Biochemist: The target is a DUF4468 domain-containing protein from Flavobacteriaceae, and the binder is an antibody Fv with a heavy chain (HC) and a light chain (LC), each numbered sequentially.
Target sequence: MAISLETNRTMKYIIFYINLFLIVVVYGQDQFVIEENGLTPKFSITKIDNSTKTELYNKTLDWVNEHENSFSLSVDDTVEGEAIYLTSFKGNAVSLDKQFFNVKYDIRISFENEQFKFEPSEIKLKLNSKYDMGWKEFSLSNGDIYFKNGKVIRKYKRYIKDITAVLNEINNQLSAYLKKP
Starting Fv, HC then LC: VH: EVQLQESGPSLVKPSQTLSLTCSVTGDSVSSNAWSWIRKFPGNKLEYMGYIYLEIFIHYHPSLKSRISITRDTSKNQHYLQLSSVTTEDTATYYCANGYFAYWGEGTLVTVSA VL: DIVLTQSPATLSVTPGDSVSLSCRASQSVGNSLHWYQQKSHESPRLLIKYTSERESGIPSRFSGSGSGTDFTLSINSVETEDFGMYFCQQNEDVPFTFGGGTKLEIK

Computed backbone of the complex, before any changes:
Amino acid sequence: MAISLETNRTMKYIIFYINLFLIVVVYGQDQFVIEENGLTPKFSITKIDNSTKTELYNKTLDWVNEHENSFSLSVDDTVEGEAIYLTSFKGNAVSLDKQFFNVKYDIRISFENEQFKFEPSEIKLKLNSKYDMGWKEFSLSNGDIYFKNGKVIRKYKRYIKDITAVLNEINNQLSAYLKKP
Amino acid sequence: EVQLQESGPSLVKPSQTLSLTCSVTGDSVSSNAWSWIRKFPGNKLEYMGYIYLEIFIHYHPSLKSRISITRDTSKNQHYLQLSSVTTEDTATYYCANGYFAYWGEGTLVTVSA
Amino acid sequence: DIVLTQSPATLSVTPGDSVSLSCRASQSVGNSLHWYQQKSHESPRLLIKYTSERESGIPSRFSGSGSGTDFTLSINSVETEDFGMYFCQQNEDVPFTFGGGTKLEIK
Repeated sequence: MAISLETNRTMKYIIFYINLFLIVVVYGQDQFVIEENGLTPKFSITKIDNSTKTELYNKTLDWVNEHENSFSLSVDDTVEGEAIYLTSFKGNAVSLDKQFFNVKYDIRISFENEQFKFEPSEIKLKLNSKYDMGWKEFSLSNGDIYFKNGKVIRKYKRYIKDITAVLNEINNQLSAYLKKP
Repeated sequence: EVQLQESGPSLVKPSQTLSLTCSVTGDSVSSNAWSWIRKFPGNKLEYMGYIYLEIFIHYHPSLKSRISITRDTSKNQHYLQLSSVTTEDTATYYCANGYFAYWGEGTLVTVSA
Repeated sequence: DIVLTQSPATLSVTPGDSVSLSCRASQSVGNSLHWYQQKSHESPRLLIKYTSERESGIPSRFSGSGSGTDFTLSINSVETEDFGMYFCQQNEDVPFTFGGGTKLEIK
């Protein structure tokens, strides 16, 4: 009976890693938010039961062509059967200090059997004002400036929420479309 | 009417920090984008960077390790700091309020040993 | 970086001539292309914003056109006060950039 102590400890460690790995997989559909370390999560993975990689790729292209009006989507590039690179444009998508911004989102969508990955790669803003300084980068990797003492600064709360809301709307609508038979 | 006025030294020694002030009248520092541009001998213009709403700050990549653009809303001023200058930083320096009309008069800064 | 190439480098004309100045971008800048005039010992002066929008107080003999990568500033019937340097500038993407300039000079 003394033989199993190290084996039991190793099994506990393996089970812990399996559970941690399963938690990550289960949460692949988390809503995008801005935290101190930037966009969180960096990408989402959505499971689509009973689907092939090629089916998901083709249905996503069909969806982009049919739903352009809702998100002003355009296909920038494709890797056949593998990935689709999109740009989404939203006029007056966010405001800060009563100034409105148009926002442009670059998104990489990639496919495997029974799942797709939704990965924002770039977000840019353009001020709707005579003081416009062109497209400004919104950092996906660092959100420190929106927080003080671990809490969101009040004047940025709506701003960072509205920026990610568009990503969440696109991801949710694509997920719903791909789940249709 | 919006007016911009640069002030600061006309001569700076190599390795020192160049510090310039732009004083603004007829508009608010807090409500605008504020830029610094320089013109080298030979008529080459370089957009150095801007500040807008504290969260939109951009610096030209070639200057990013040496440049700082800041503002003081209580004085209605904005500032350029360029560290570790060399003779290649000799230029006329302009402040500007957006691209549409308003430039300062410019100030020639010579970097010389 | 988006490179703006202006041509010609120098344009010699007689007052009354009509001229066109070219600015070509290394990638699309949409309509975010602006034109400035700079005379000796003066600050730049905005002439045209967003490709074709004349700034307030700019004479109607100045006009802008183009899109994407190819842009033109036109001066109909050049006047003696128009001689100097002309620069294009883009603010579509950072870093913002200027063209090398066209010198408009008397023939």
Nothing here was measured in a lab: the structures are computed, and each effect is called from a structure prediction model's own confidence in the interface.

Biochemist: First candidate: HC Y52->H, in CDR-H2. Claim: it is a better binder than the starting design. Agree or disagree?

Structural biologist: Agree; it is predicted to bind better, so H52 enters the baseline. Y52 lies against target F101 and L127. H52 keeps both contacts, adds K136 and forms a hydrogen bond to Q99. A salt bridge from LC E92 to target K126 disappears. My inference is that histidine suits this mixed spot because it is both aromatic and polar.

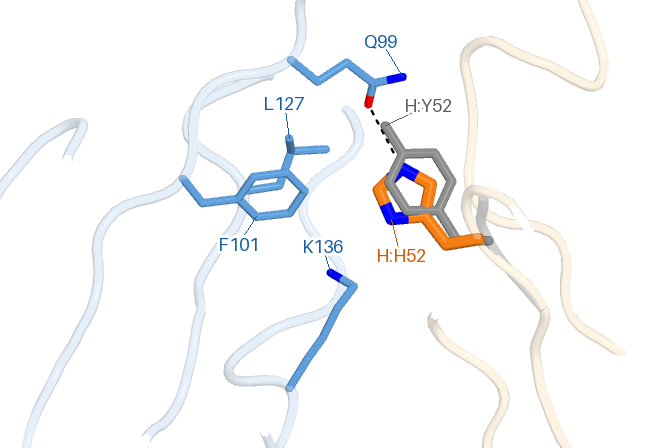
HC Y52->H beside target Q99, F101, L127 and K136, with the old side chain gray, the new one orange and the target's residues blue. Each close-up shows one of several predicted models, with close polar atoms joined by dashes; the text goes by what most predictions agree on, which may be fewer bonds.

Biochemist: Next, HC A33->I in CDR-H1 plus HC G98->V in CDR-H3. In which direction does the pair push binding?

Structural biologist: Downward, by prediction, so the baseline stays as it is. The contacts don't explain why. Residue 33 touches target M133 before and after, and V98 gains contact with Y131 and M133, where G98 makes only marginal contact. Perhaps the added bulk fits poorly, but the pair can't show which replacement is at fault.

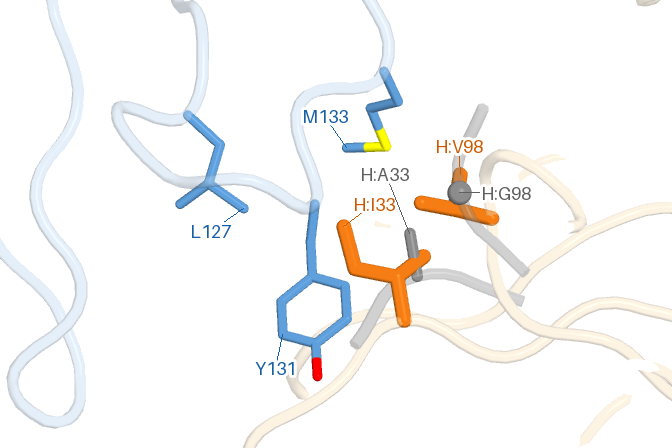
HC A33->I and G98->V, with target L127, Y131 and M133.

Biochemist: Now HC N32->D in CDR-H1 plus HC L53->F in CDR-H2. Which direction does the affinity for the target move?

Structural biologist: Upward, the model predicts, and both replacements are carried forward. D32 stays against target Y131, as N32 was. L53 touches L96, D97 and F101; F53 keeps those and adds Q99 and L127. Nearby, HC V29 and S31 now reach Y131, and S31 also meets Q99, while H52 gives up its hydrogen bond to Q99. Phenylalanine's larger, aromatic surface probably suits this greasy patch, though D32 may contribute too.

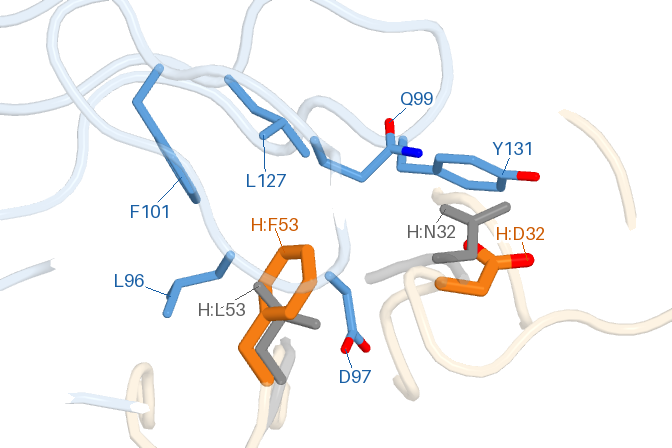
HC N32->D and L53->F, with target L96, D97, Q99, F101, L127 and Y131.

Biochemist: HC S30->N in CDR-H1 plus HC F53->P in CDR-H2. Claim: this candidate is a better binder than the baseline. Agree or disagree?

Structural biologist: Disagree; it is predicted to bind far worse, and the baseline holds. There, S30 hydrogen-bonds to target D97, and F53 covers L96, D97, Q99, F101 and L127. The model can't place the new side chains reliably, so there are no new contacts to read. Proline is smaller than phenylalanine and has no aromatic ring, which may matter, but S30->N could share the blame.

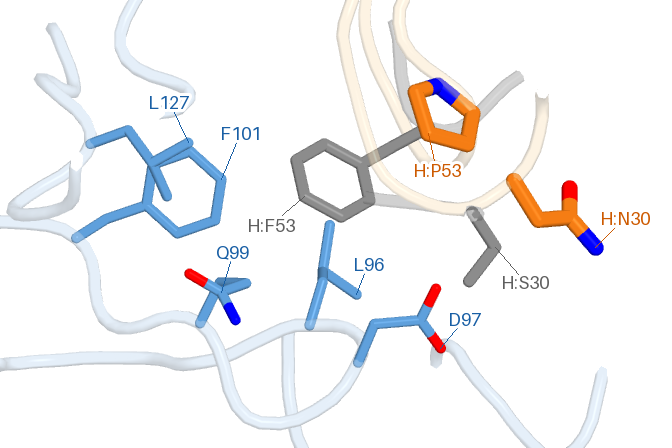
HC S30->N and F53->P, laid onto the baseline's pose, with target L96, D97, Q99, F101 and L127.

Biochemist: Two replacements in CDR-H2: HC H52->L plus HC I55->V. In which direction do they push binding?

Structural biologist: Strongly downward, by prediction; neither is kept. In the baseline, H52 touches target Y131 and K136 and hydrogen-bonds to K136, while I55 sits among L96, I145, Y156 and Y159. The candidate's placement is again too uncertain to interpret. Leucine can't replace histidine's hydrogen bond, and valine is slightly smaller than isoleucine. Either change could contribute.

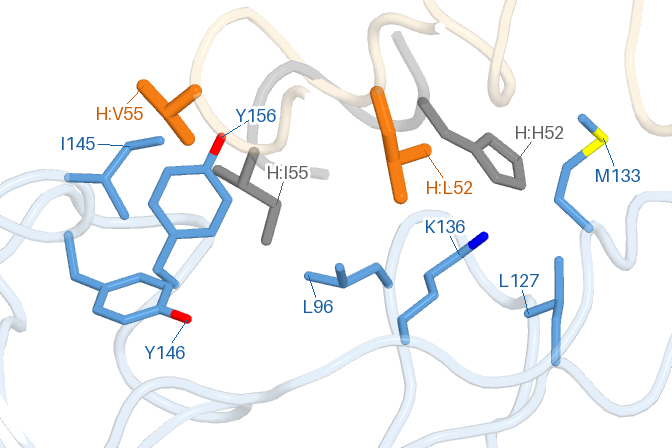
HC H52->L and I55->V, laid onto the baseline's pose, with target L96, L127, M133, K136, I145, Y146 and Y156.

Biochemist: Back to CDR-H1, with HC S30->E plus HC S31->A. Which direction does the affinity for the target move?

Structural biologist: Nowhere much; it is predicted to stay about level, so the baseline is unchanged. S30's hydrogen bond to target D97 is replaced by E30, whose negative charge sits near another negative charge. A31 still meets Q99 and Y131, as S31 does. I'd expect some repulsion at D97, but any cost is either small or offset within the pair.

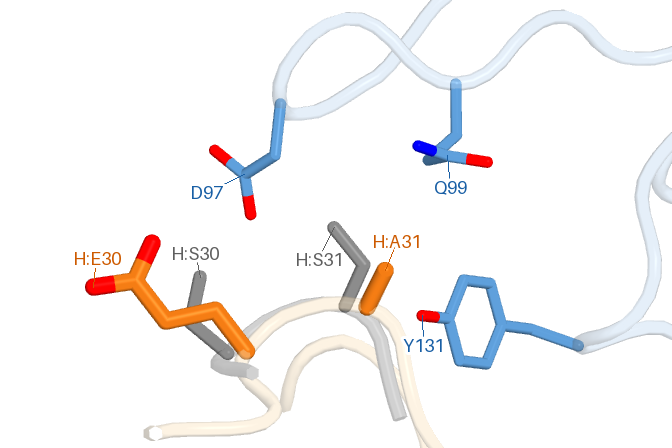
HC S30->E and S31->A, with target D97, Q99 and Y131.

Biochemist: A light-chain replacement: LC S32->R, in CDR-L1. Claim: it binds better than the baseline. Agree or disagree?

Structural biologist: Disagree; the prediction is worse binding, and S32 stays. S32 has no steady target contact. R32 forms a salt bridge with target D132 and a hydrogen bond to that residue's backbone. Meanwhile HC V29 loses Y131, and HC S31 loses both Q99 and Y131. Perhaps the new charge pairing doesn't repay those heavy-chain losses.

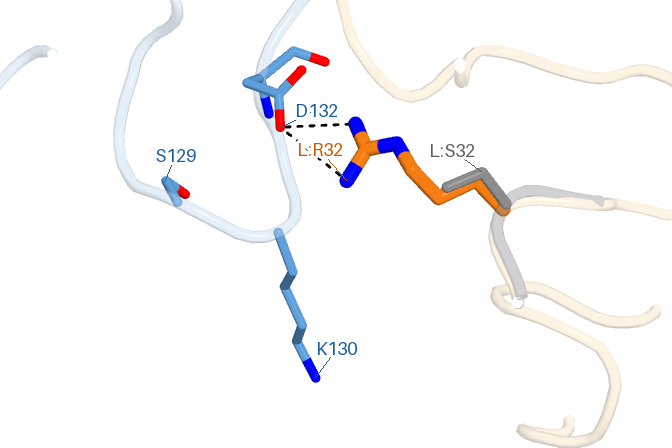
LC S32->R, with the old binder laid onto the new pose and target S129, K130 and D132 drawn.

Biochemist: HC H52->D, on its own this time. In which direction does it push binding?

Structural biologist: Sharply downward, as predicted, so H52 remains. D52 still touches target K136, but the contact with Y131 and the hydrogen bond to K136 are gone. HC V29 and S31 also lose their contacts, while HC I55 gains Y146 and HC F100 gains M133. Opposite charges near K136 might sound attractive, yet aspartate is smaller than histidine and lacks its aromatic ring, which may be why Y131 is lost.

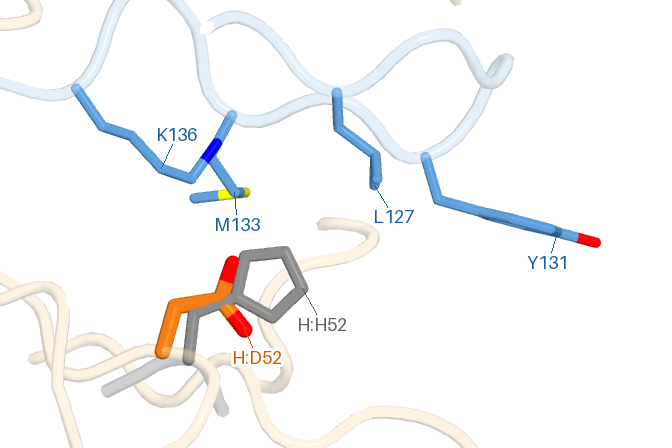
HC H52->D, with target L127, Y131, M133 and K136.

Biochemist: In CDR-H3, HC G98->L plus HC Y99->N. Which direction does the affinity for the target move?

Structural biologist: Far downward, by prediction; the baseline stands. Little contact is at stake: G98 has no steady partner, and Y99 only grazes target D132. The new side chains can't be placed with confidence, so the contacts don't explain the size of the drop. Leucine's bulk in place of glycine is one possible cause, but the two replacements aren't separated.

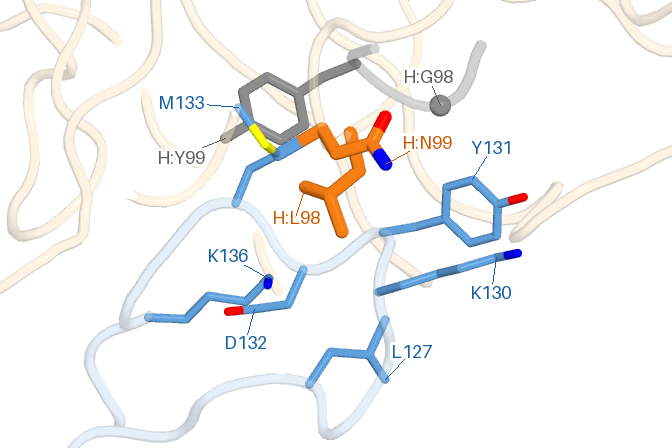
HC G98->L and Y99->N, with target L127, K130, Y131, D132, M133 and K136.

Biochemist: HC S35->G, at the end of CDR-H1. Claim: it is a better binder than the baseline. Agree or disagree?

Structural biologist: Disagree; it is predicted to bind worse, so S35 stays. S35 makes only slight contact with target M133, and G35 makes none that lasts. The larger changes are nearby: HC S31 gains a hydrogen bond from its backbone to Q99 but loses its packing against Q99 and Y131, and HC V29 leaves Y131. Glycine's flexibility may loosen the loop, though that is only an inference.

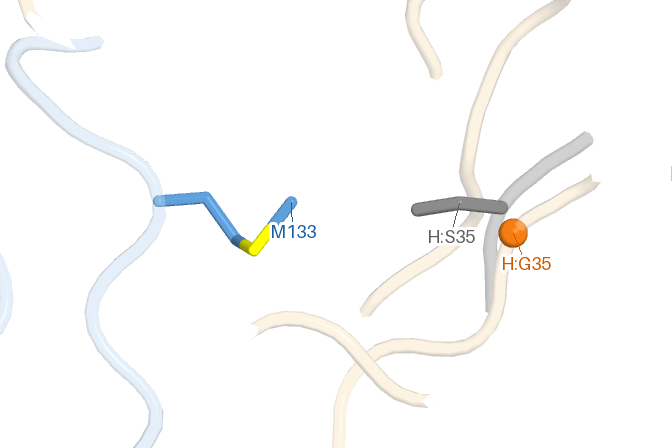
HC S35->G, with target M133.

Biochemist: HC S31->T in CDR-H1 plus HC Y50->F in CDR-H2. In which direction do they push binding?

Structural biologist: Downward, according to the prediction, and neither is adopted. T31 keeps target Y131 but loses Q99. Residue 50 shifts from M133 as tyrosine to K136 as phenylalanine. HC I55 gains Y146 and HC F56 gains L125, so there are gains as well as losses. Phenylalanine lacks tyrosine's hydroxyl, which may matter, but the pair doesn't say which replacement costs more.

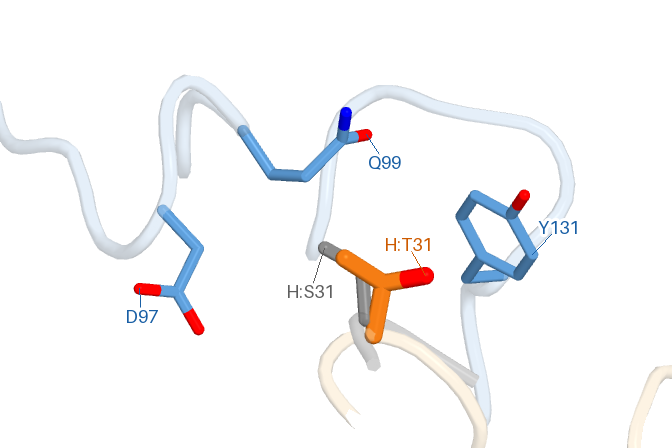
HC S31->T, with target D97, Q99 and Y131.

Biochemist: HC D32->L in CDR-H1 plus HC F56->N in CDR-H2. Which direction does the affinity for the target move?

Structural biologist: Steeply downward, the model predicts; the baseline keeps D32 and F56. D32 rests against target Y131, and F56 covers L96, F101 and K136. Neither new side chain has a trustworthy position. Asparagine is smaller and more polar than phenylalanine, so it probably covers L96 and F101 less well, but D32->L may be just as responsible.

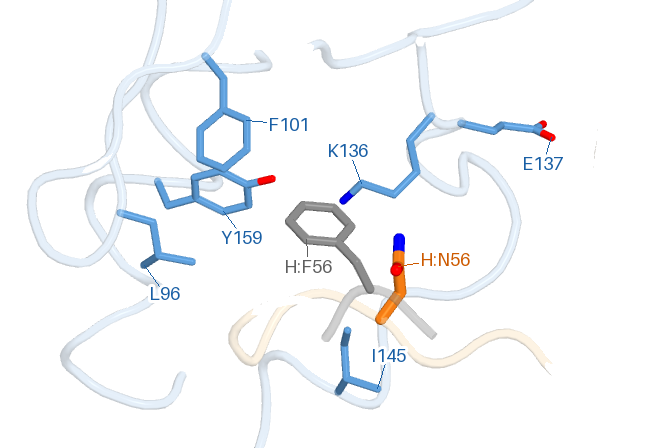
HC F56->N, with target L96, F101, K136, E137, I145 and Y159.

Biochemist: HC F53->Y in CDR-H2 plus LC Y50->F in CDR-L2. Claim: this candidate binds better than the baseline. Agree or disagree?

Structural biologist: Disagree; it is predicted to bind far worse, so both originals remain. Y53 keeps target D97 and F101 but loses L96, Q99 and L127, and HC S31 loses Q99. On the light chain, Y50's marginal contact with D132 vanishes. Tyrosine's added hydroxyl may be unwelcome beside greasy residues, though the light-chain replacement isn't ruled out.

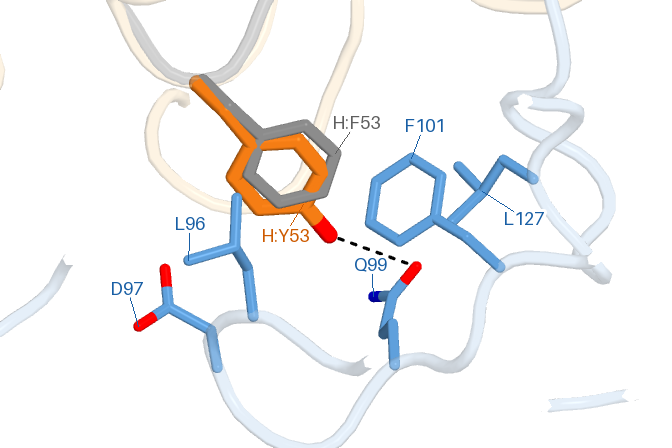
HC F53->Y, with target L96, D97, Q99, F101 and L127.

Biochemist: HC S31->R in CDR-H1 plus HC Y99->M in CDR-H3. In which direction do they push binding?

Structural biologist: Upward, by prediction, and both join the baseline. R31 meets target Q99 and Y131, the same partners S31 has. M99 gives up Y99's faint contact with D132. HC V29 also loses Y131, and H52 loses its hydrogen bond to K136, so the contact list doesn't account for the gain. Arginine's longer side chain may cover Q99 and Y131 more fully, but M99 could be helping.

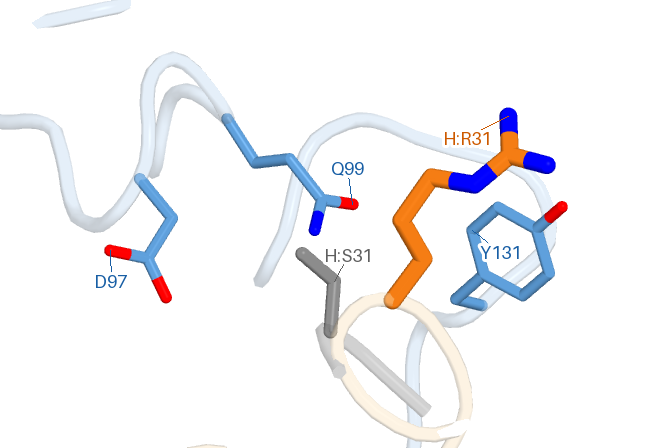
HC S31->R, with target D97, Q99 and Y131.

Biochemist: From that new baseline, HC R31->Q plus HC F53->V. Which direction does the affinity for the target move?

Structural biologist: Downward, as predicted, so R31 and F53 stay. Q31 still reaches target Q99 and Y131. V53 keeps only L96, losing Q99, F101 and L127, and HC E54 ends up near D97, negative beside negative. Valine is probably too small to cover the patch that phenylalanine covers, though the loss of arginine's charge could also count.

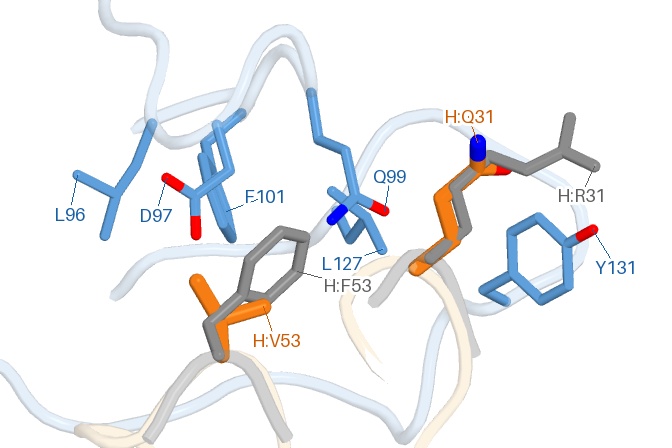
HC R31->Q and F53->V, with target L96, D97, Q99, F101, L127 and Y131.

Biochemist: HC D32->G, alone. Claim: it is a better binder than the baseline. Agree or disagree?

Structural biologist: Disagree; the prediction is far worse binding, and D32 is retained. D32 lies against target Y131, while G32 hardly reaches it. HC D27 picks up Y131, including a hydrogen bond, and H52 picks up L127. But R31 loses Q99, H52 loses Y131 and F53 loses L127. Glycine has no side chain to fill the space, which may unsettle its neighbors.

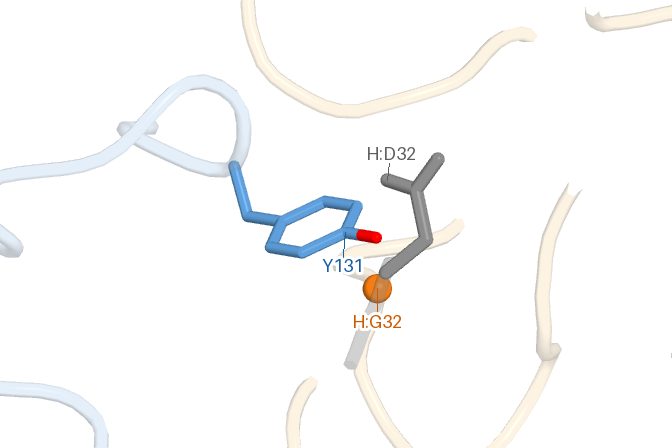
HC D32->G, with target Y131.

Biochemist: HC H58->N in CDR-H2 plus LC S32->R in CDR-L1, this time on the newer baseline. In which direction do they push binding?

Structural biologist: Nowhere clear; predicted binding stays about equal, and neither is adopted. Residue 58 has no steady target contact as histidine or asparagine. LC R32 now sits near target K126, positive beside positive, rather than pairing with D132 as it did before. HC I55 gains Y146. That repulsion may be offset elsewhere, but the contacts don't settle it.

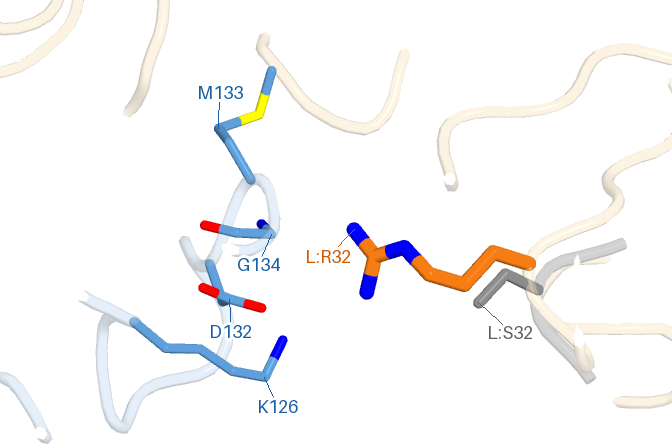
LC S32->R, with target K126, D132, M133 and G134.

Biochemist: So which design ends up on top?

Structural biologist: The one carrying HC S31->R, N32->D, Y52->H, L53->F and Y99->M. It is predicted to bind far better than the starting Fv, with moderate confidence in the modelled interface.
Final Fv, HC then LC: VH: EVQLQESGPSLVKPSQTLSLTCSVTGDSVSRDAWSWIRKFPGNKLEYMGYIHFEIFIHYHPSLKSRISITRDTSKNQHYLQLSSVTTEDTATYYCANGMFAYWGEGTLVTVSA VL: DIVLTQSPATLSVTPGDSVSLSCRASQSVGNSLHWYQQKSHESPRLLIKYTSERESGIPSRFSGSGSGTDFTLSINSVETEDFGMYFCQQNEDVPFTFGGGTKLEIK

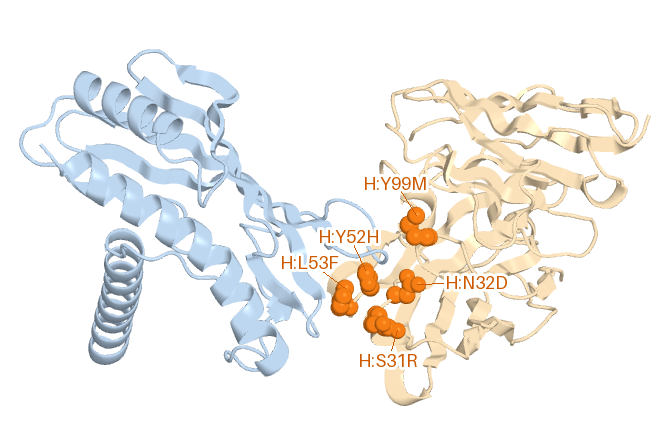
The whole final complex, with the target pale blue, the binder pale orange and the side chains that differ from the start shown as orange spheres.

Biochemist: What does this target want from a binder?

Structural biologist: Mostly a well-filled heavy-chain surface, if the predictions hold. At HC 53 they favor phenylalanine, which covers target L96, Q99, F101 and L127; proline, tyrosine and valine all came out worse, though always with a partner replacement. HC F56 covers L96, F101, L125 and K136, and HC I55 sits among L96, I145, Y156 and Y159. Keeping both large and greasy looks sensible, although each was tested only in a pair.

Biochemist: And the more polar positions?

Structural biologist: HC 52 favors histidine, the clearest case: it beat tyrosine alone, and aspartate alone was far worse. At HC 32, aspartate against target Y131 is favored, and glycine alone was far worse. Arginine at HC 31 looks good beside Q99 and Y131, but it arrived with Y99->M. HC E54 forms a modelled salt bridge with target K155, and was never replaced.

Biochemist: What should a designer avoid?

Structural biologist: The predictions advise against glycine at HC 35, and they give reason for caution about bulk at HC G98, where valine and leucine both appeared in losing pairs. HC A33, HC Y50 and LC F96 all meet target M133; the first two fared worse when replaced, again in pairs, and F96 was never tested. A new light-chain charge at LC 32 brought no predicted gain, even when it formed a salt bridge.